# Design review: a minibinder against a bacterial PF14024 domain protein

The target is a bacterial PF14024 domain protein, and the sequence used here may be one domain of a longer chain.

Target sequence: MNLEKFWSIIEQIKASDKPEEEIKEILKELQPDEIASYQVHFDTLHKTAYTWALWGAAYIIEGGCSDDGFIDFRYGLIAKGKSVYETALKDPDSLSALPNAWLSNELFGYSALDIYEEKTSKDMPRKDFEAPDSPVGEEWDFNDESENRKKLPKLMEMYWK

Starting binder, 64 residues: MTAEEFDAEIDRIMATYPPEEALALIIKLRREYNMENLPGGSDHRKALPASPALKAFPRKHFGQ

A model of the two together, with the target as the first chain:
């Protein structure tokens, strides 16, 4: 599948209360090679969102965010759809437009892996050659209130009380 | 405060306050705990993990 098809699938579940469950119903209708192709897009988008600016945003929103917490935050970010994802990638402060930006969704990261295994009795073949060493962009101290208000003023106003 | 005291306080807040108020109190409490235990803030890998109950709370009450 191409990236347009990937986002069209996400668009069907982005308003769900349980996107990690609803996505499975869509994926069950796909052939295993299409499920694997979906996961290539998912993994690429997840790696692309590995930025210091987005981590700073997640830290402010959640009152602290470990590397594991940031993994789950980015799963939930993808689940919000193309528009929210692309806007947040360019400007993480745009997440202030959501009623609640605590997007963390651990289970959403495993939905396609689970369905692939269910349908094939095999682990999904995946690229594992490129673990990112560090986030893209400029690191700063996420506990530095002055720097946070400079970089992410809207999120700071909404979450740093 | 200890990690056990912190988790107990998170649970008490979730049980005591309306969901929107509870989430705001939780975010503040987590920030204060992490600032105390992550001096300099740059070692974000050591931020306190959310308990299973806390991981479920935003999704249960705010949709996701």
């Amino acid at each position: 599948m191409n990236l347009e098809k990937f986002w069209s699938i996400i668009e069907q579940i982005k308003a769900s209360d349980k996107p990690e469950e609803e996505i499975k119903e869509i994926l069950k209708e796909l052939q295993p090679d299409e499920i694997a192709s979906y996961q290539v897009h998912f993994d690429t988008l997840h790696k692309t969102a590995y930025t210091w600016a987005l981590w700073g945003a997640a830290y402010i929103i959640e009152g602290g965010c470990s590397d594991d917490g940031f993994i789950d935050f980015r799963y939930g970010l993808i689940a919000k759809g193309k528009s929210v994802y692309e806007t947040a990638l360019k400007d993480p402060d745009s997440l202030s437009a959501l009623p609640n930006a605590w997007l963390s969704n651990e289970l959403f990261g495993y939905s396609a892996l689970d369905i692939y295994e269910e349908k094939t009795s095999k682990d999904m073949p995946r690229k594992d050659f490129e673990a990112p060493d560090s986030p893209v962009g400029e690191e700063w101290d996420f506990n530095d209130e002055s720097e946070n208000r400079k970089k992410l003023p809207k999120l700071m106003e909404m979450y740093w009380k | 405060m200890t990690a056990e005291e912190f988790d107990a306080e998170i649970d008490r807040i979730m049980a005591t306050y309306p969901p929107e108020e509870a989430l705001a109190l939780i975010i503040k409490l987590r920030r204060e705990y992490n600032m105390e235990n992550l001096p300099g803030g740059s070692d974000h890998r050591k931020a306190l993990p959310a308990s299973p109950a806390l991981k479920a709370f935003p999704r249960k009450h705010f949709g996701q």

The site on the target includes the backbone from E62 to G64, the aromatic residues W102, F142, Y159 and W160, and the acidic residues E20, D67 and E106. The binder meets it with helix 2, helix 3 and the loop between them.

All structures and changes in binding described here are computed, and none is confirmed by measurement. Each round makes one replacement in the best binder so far, called the reference, which stays the same unless a replacement is carried forward.

## Helix 2 and the connecting loop

Round 1 tries M35Q in helix 2, where the methionine rests against target N143 and W160. When you put M35Q into the binder, predicted affinity holds. The glutamine only grazes those residues, suggesting that the methionine's packing adds little.

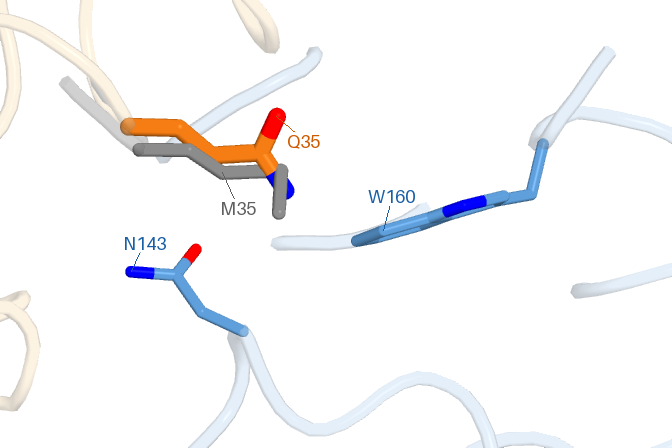
M35Q beside target N143 and W160, with the old side chain gray, the new one orange and target residues blue. Each close-up shows one of several predicted models, with close polar atoms joined by dashes; some don't hold up in repeat predictions, and the text doesn't count them.

Round 2 tries R30I. This helix 2 arginine hydrogen-bonds to the backbone of target E62 and G64 and lies against G63 and W102. Of the two designs, the reference is predicted to be the better binder by far. The variant cannot be placed reliably on the target, perhaps because isoleucine has neither the reach nor the donor groups for those bonds.

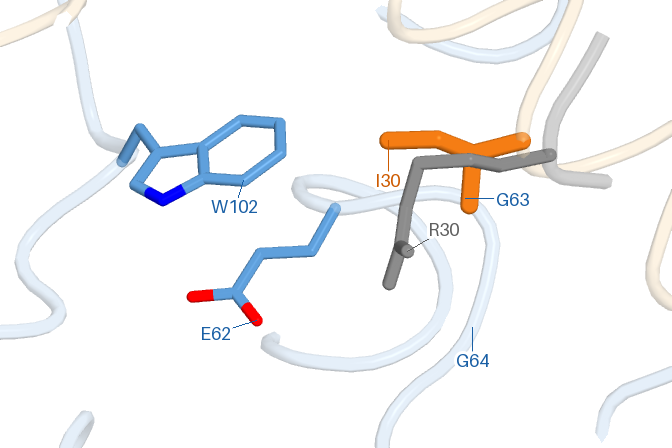
R30I with target E62, G63, G64 and W102.

Round 3 makes H44P in the loop, where the histidine contacts target F142. Against the reference, the variant wins on predicted affinity, and H44P is carried forward. Proline keeps that contact and adds target W55 and Y59. Its compact, nonpolar ring probably suits this aromatic cluster and may also steady the loop.

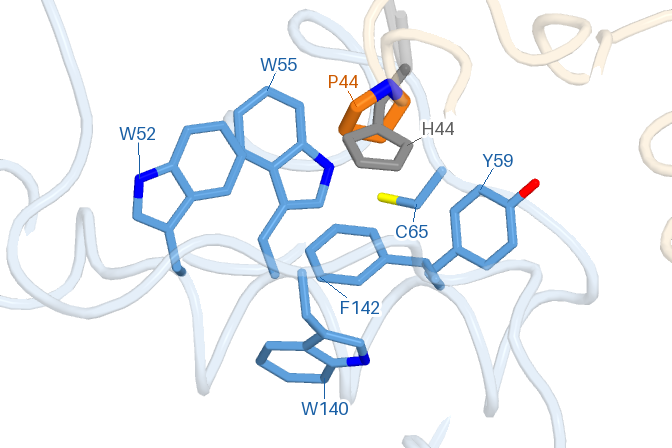
H44P among target residues including W55, Y59 and F142.

## The helices around target W102

Round 4 tries R59V in helix 3, where the arginine forms a salt bridge with target E20. In this binder, R59V severely impairs predicted binding. No dependable model of the complex emerges, but a short, neutral valine cannot pair with glutamate, which may account for the loss.

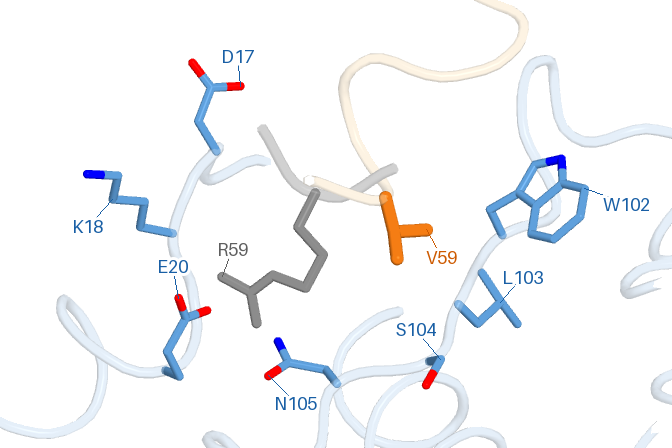
R59V near target D17, E20, W102 and N105.

Round 5 makes P58V, replacing a helix 3 proline that sits against target W102. With P58V in the binder, predicted affinity rises, and the replacement joins H44P in the reference. Valine still meets W102, while binder R59 gains a hydrogen bond to the backbone of target D17. Restoring a backbone NH may regularize the helix and position the neighboring arginine better.

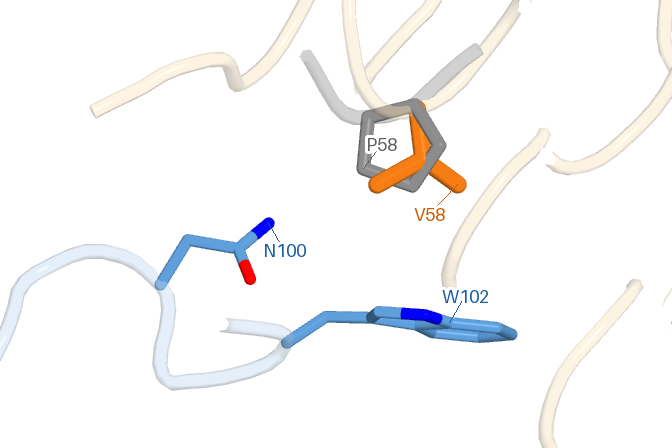
P58V beside target N100 and W102.

Round 6 tries R30P at the arginine that bonds to target E62 and G64. Between variant and reference, the prediction strongly favors the reference. The variant's placement is uncertain. Proline cannot make the arginine's side-chain bonds and may distort helix 2 as well.

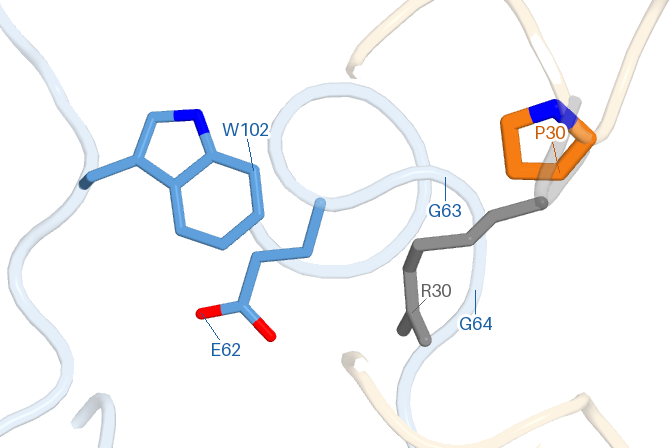
R30P with target E62, G63, G64 and W102.

Round 7 makes L23H in helix 2, where the leucine leans on target W102. Against the reference, the variant loses on computed affinity. Histidine keeps that contact and hydrogen-bonds to target N100, and the backbone of binder L38 bonds to target N143, but binder R30 loses touch with W102. Nonpolar packing around the tryptophan seems worth more than the added bonds.

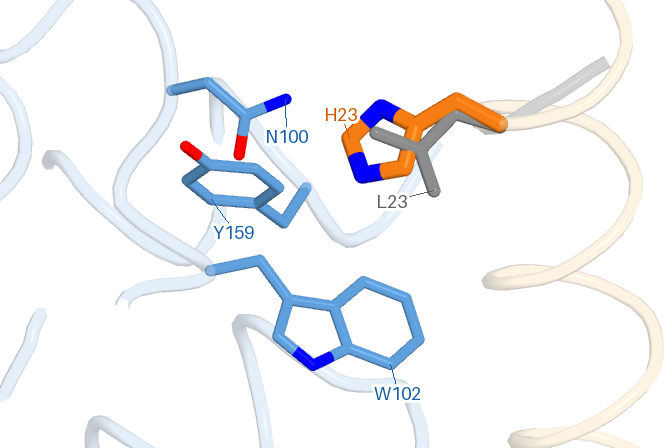
L23H near target N100, W102 and Y159.

## The loop and the helix 2 face over target G63

Round 8 tries S42A at a loop serine that only brushes target E139 and D141. The replacement has no appreciable effect on predicted binding. Alanine remains in marginal contact with D141, so the hydroxyl appears dispensable in this reference.

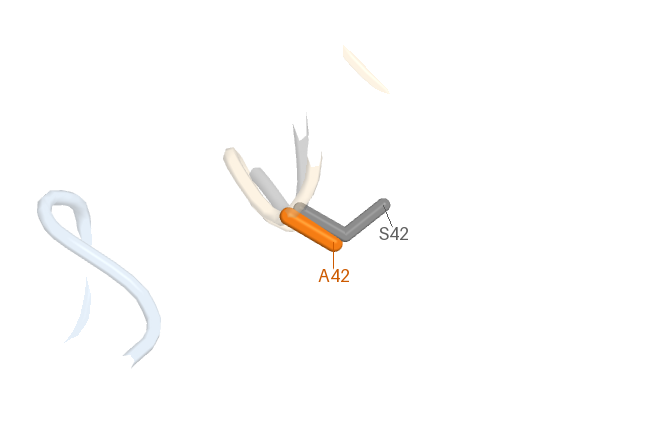
S42A, with no target residue close enough to be drawn.

Round 9 makes R31A. This helix 2 arginine contacts target G63 and W160, shares a backbone-to-backbone hydrogen bond with G63, and bonds to the backbone of Y159 and K161. When you put R31A into the binder, predicted affinity falls. Alanine retains the G63 and W160 interactions but drops the bonds to Y159 and K161, a likely cause. Binder K55 and R59 also lose their links to target E106 and D17, respectively, and new packing from binder A47 and Q64 does not appear to compensate.

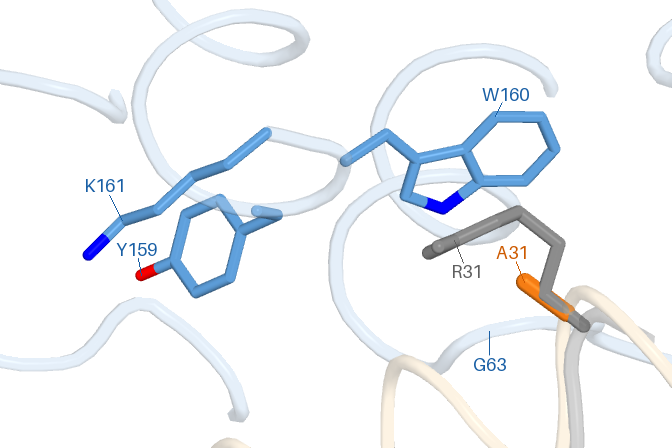
R31A with target G63, Y159, W160 and K161.

Round 10 tries R30M, replacing the arginine that spans target E62 to G64 and touches W102. Of the two, the reference is expected to bind far better. Methionine contacts only G63, and several packing contacts disappear elsewhere, although new polar ones form. A long, flexible side chain without hydrogen-bond donors is apparently not enough.

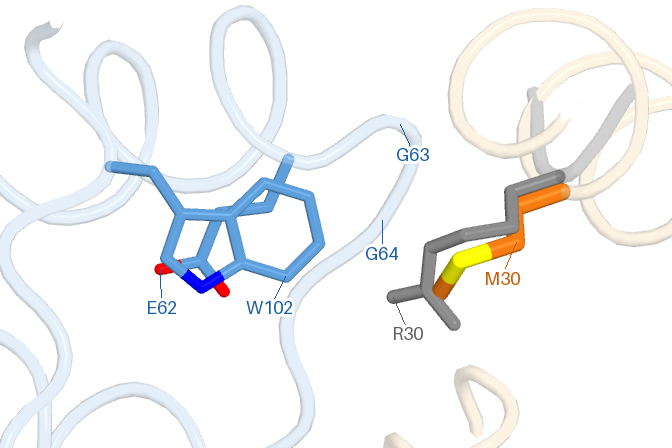
R30M with target E62, G63, G64 and W102.

Round 11 makes R30K at the same arginine, with its bonds to target E62 and G64. Against the reference, the variant loses on predicted affinity. Lysine preserves the E62 bond and the contacts with G63 and W102 but misses G64. The penalty is smaller than with methionine, plausibly because an amine does part of the job of arginine's broader guanidinium group.

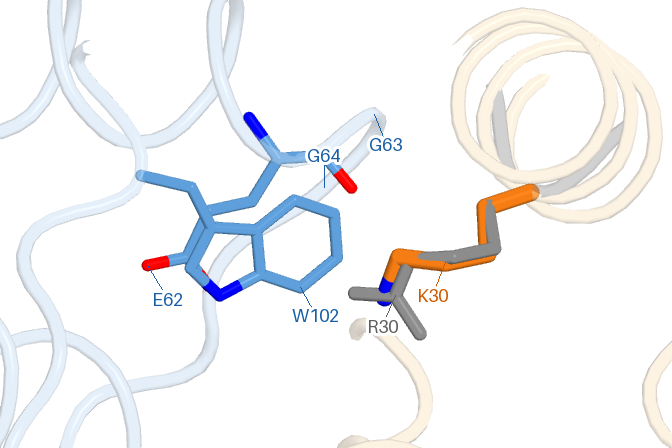
R30K with target E62, G63, G64 and W102.

Round 12 tries R31W at the arginine that bonds to target G63, Y159 and K161. Introduced into this binder, R31W greatly impairs modelled binding. Tryptophan spreads across target Y59, I60, G63, F142, N143 and W160 yet makes none of those bonds. As with alanine, the missing bonds probably matter, and the bulky ring may also strain the fit.

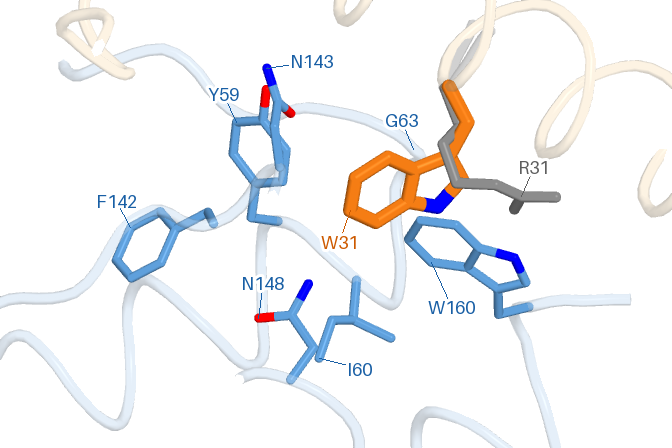
R31W among target residues including Y59, G63, F142 and W160.

## The binder's tail and the rim of the site

Round 13 makes Q64N at the binder's C-terminus, which skims target S16, D17, P19 and K80. With Q64N in place, predicted affinity holds. The asparagine forms a backbone hydrogen bond to target K80, which may be too exposed to water to add much.

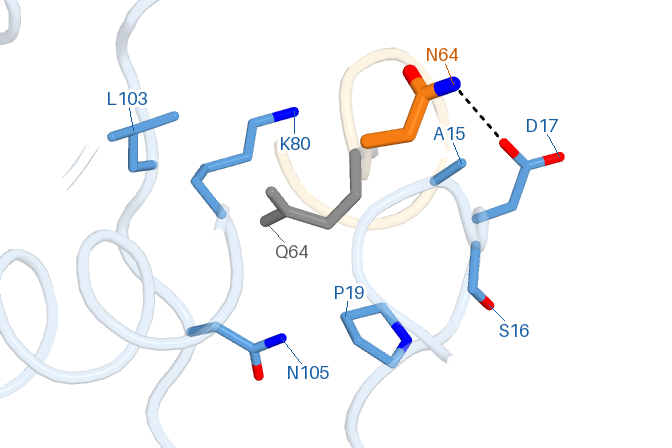
Q64N near target S16, D17, P19 and K80.

Round 14 tries Q64L at the same loosely engaged glutamine. Of the two designs, the better predicted binder is the reference. Leucine settles against target W102 and L103, while binder P44 loses target W55 and binder R59 loses its bond to target D17. A hydrophobic tail may pull the binder away from more useful contacts.

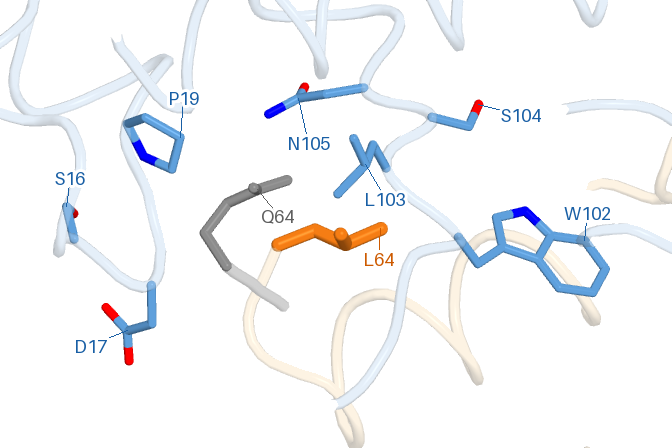
Q64L near target D17, P19, W102 and L103.

Round 15 makes K28R in helix 2, where the lysine scarcely reaches target K161. Against the reference, the variant ties on predicted affinity. Arginine is just as peripheral and keeps the charge, which likely explains the tie. A new bond from binder Q64 to the backbone of target N100 brings no evident benefit.

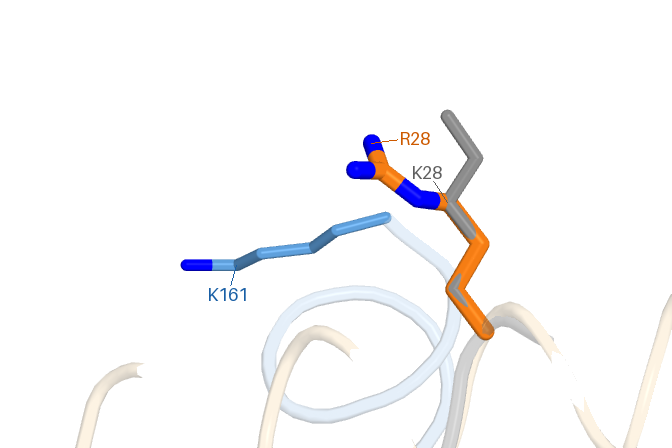
K28R beside target K161.

## The binder's helices and the target's E62 to S66 stretch

Round 16 tries R30V, replacing the arginine that bonds to target E62 and G64 and rests on G63 and W102. In this binder, R30V sharply impairs predicted binding. Valine touches only G63, consistent with the position needing both reach and hydrogen-bond donors.

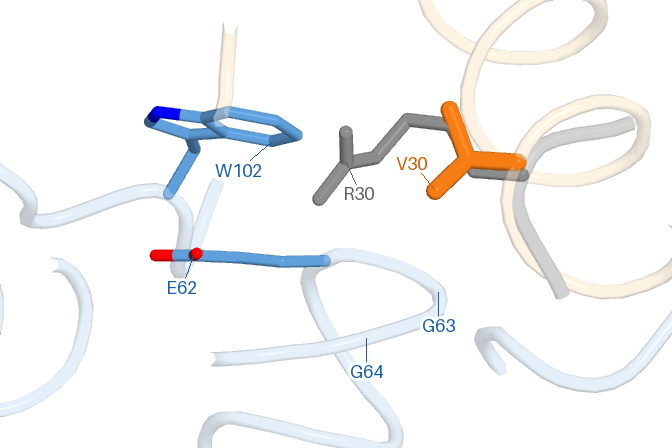
R30V with target E62, G63, G64 and W102.

Round 17 makes F6A in helix 1, where the phenylalanine has no lasting contact with the target. When you put F6A into the binder, predicted affinity rises, and it is carried forward with H44P and P58V. Alanine makes no steady contact either. Binder Q64 gains a backbone bond to target K80, while binder R31 and A47 stop packing against target G63 and C65, respectively. These contacts do not explain the gain.

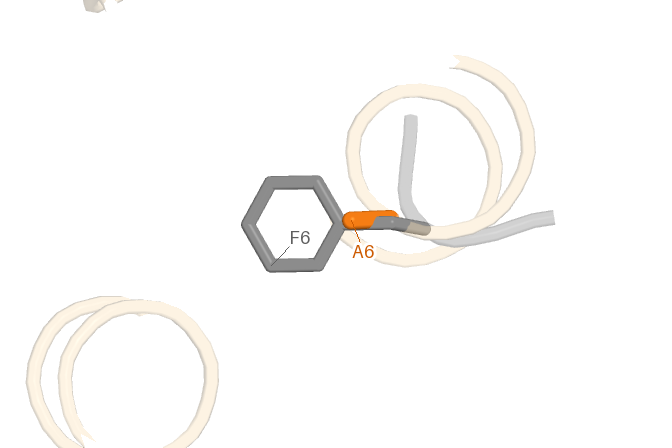
F6A, with no target residue close enough to be drawn.

Round 18 tries I27H in helix 2, where the isoleucine lies against target W102 and Y159. Between the two, the reference is predicted to bind much better. Histidine hydrogen-bonds to the backbone of target I60, I61, G63 and Y159 and contacts E62 and W160, but leaves W102. Stripping water from a polar ring and giving up that hydrophobic contact may cost more than the bonds return.

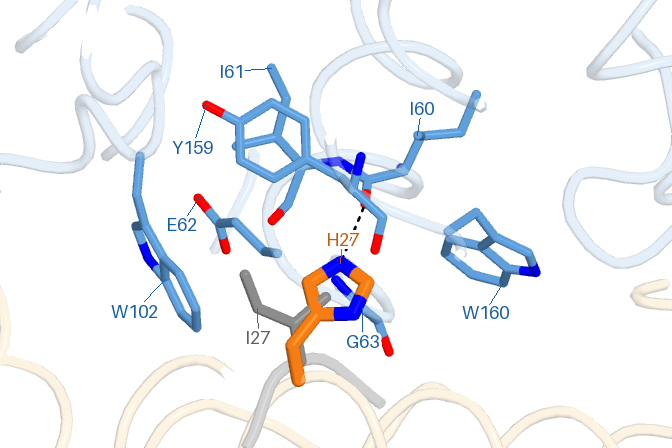
I27H among target residues including I60, G63, W102 and Y159.

Round 19 makes A47L in the loop, where the alanine sits against target G64. Against the reference, the variant loses on computed affinity. Leucine contacts target C65 and S66 instead, and binder P44 loses target W55, Y59 and F142. The larger side chain probably lifts the loop off that aromatic cluster.

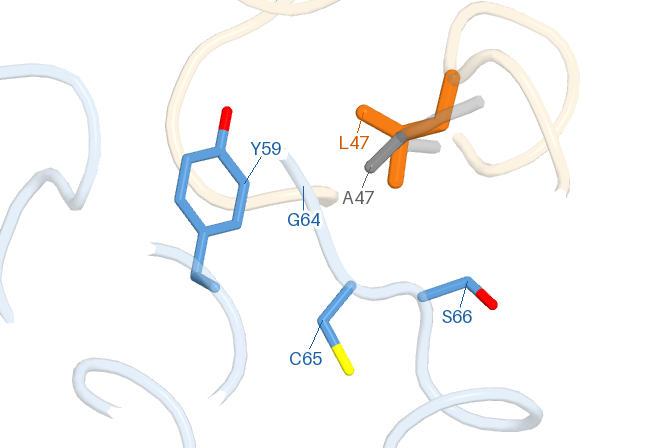
A47L near target Y59, G64, C65 and S66.

## The whole interface

The best design carries F6A, H44P and P58V. It is predicted to bind far better than the starting binder, and its interface is modelled with confidence.

Final sequence: MTAEEADAEIDRIMATYPPEEALALIIKLRREYNMENLPGGSDPRKALPASPALKAFVRKHFGQ

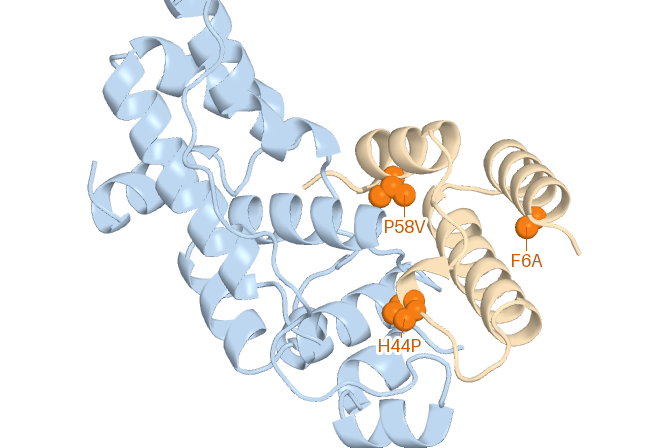
The final complex, with the target pale blue, the binder pale orange and the side chains changed by F6A, H44P and P58V as orange spheres.

The predictions favor a binder that holds the target's backbone with arginines from helix 2. Binder R30 bridges target E62 and G64, a role that lysine fills only partly and the nonpolar replacements tried do not fill. Binder R31 reaches the backbone of target Y159 and K161. On helix 3, R59 pairs with target E20 and is strongly preferred to valine.

Against the target's aromatic rings, the predictions favor modest nonpolar side chains: binder L23, I27 and V58 around target W102, and binder P44 against target W55, Y59 and F142. Alanine is preferred to leucine at binder position 47 and, for unclear reasons, to phenylalanine at position 6. Binder positions 28, 35 and 42 tolerate the replacements tried, and position 64 tolerates asparagine.

The changes to avoid in the binder are removal of arginine at 30, 31 or 59, histidine at 23 or 27, and leucine at 47 or 64. Several of these add contacts yet lower predicted affinity, so a new contact should be weighed against whatever it displaces.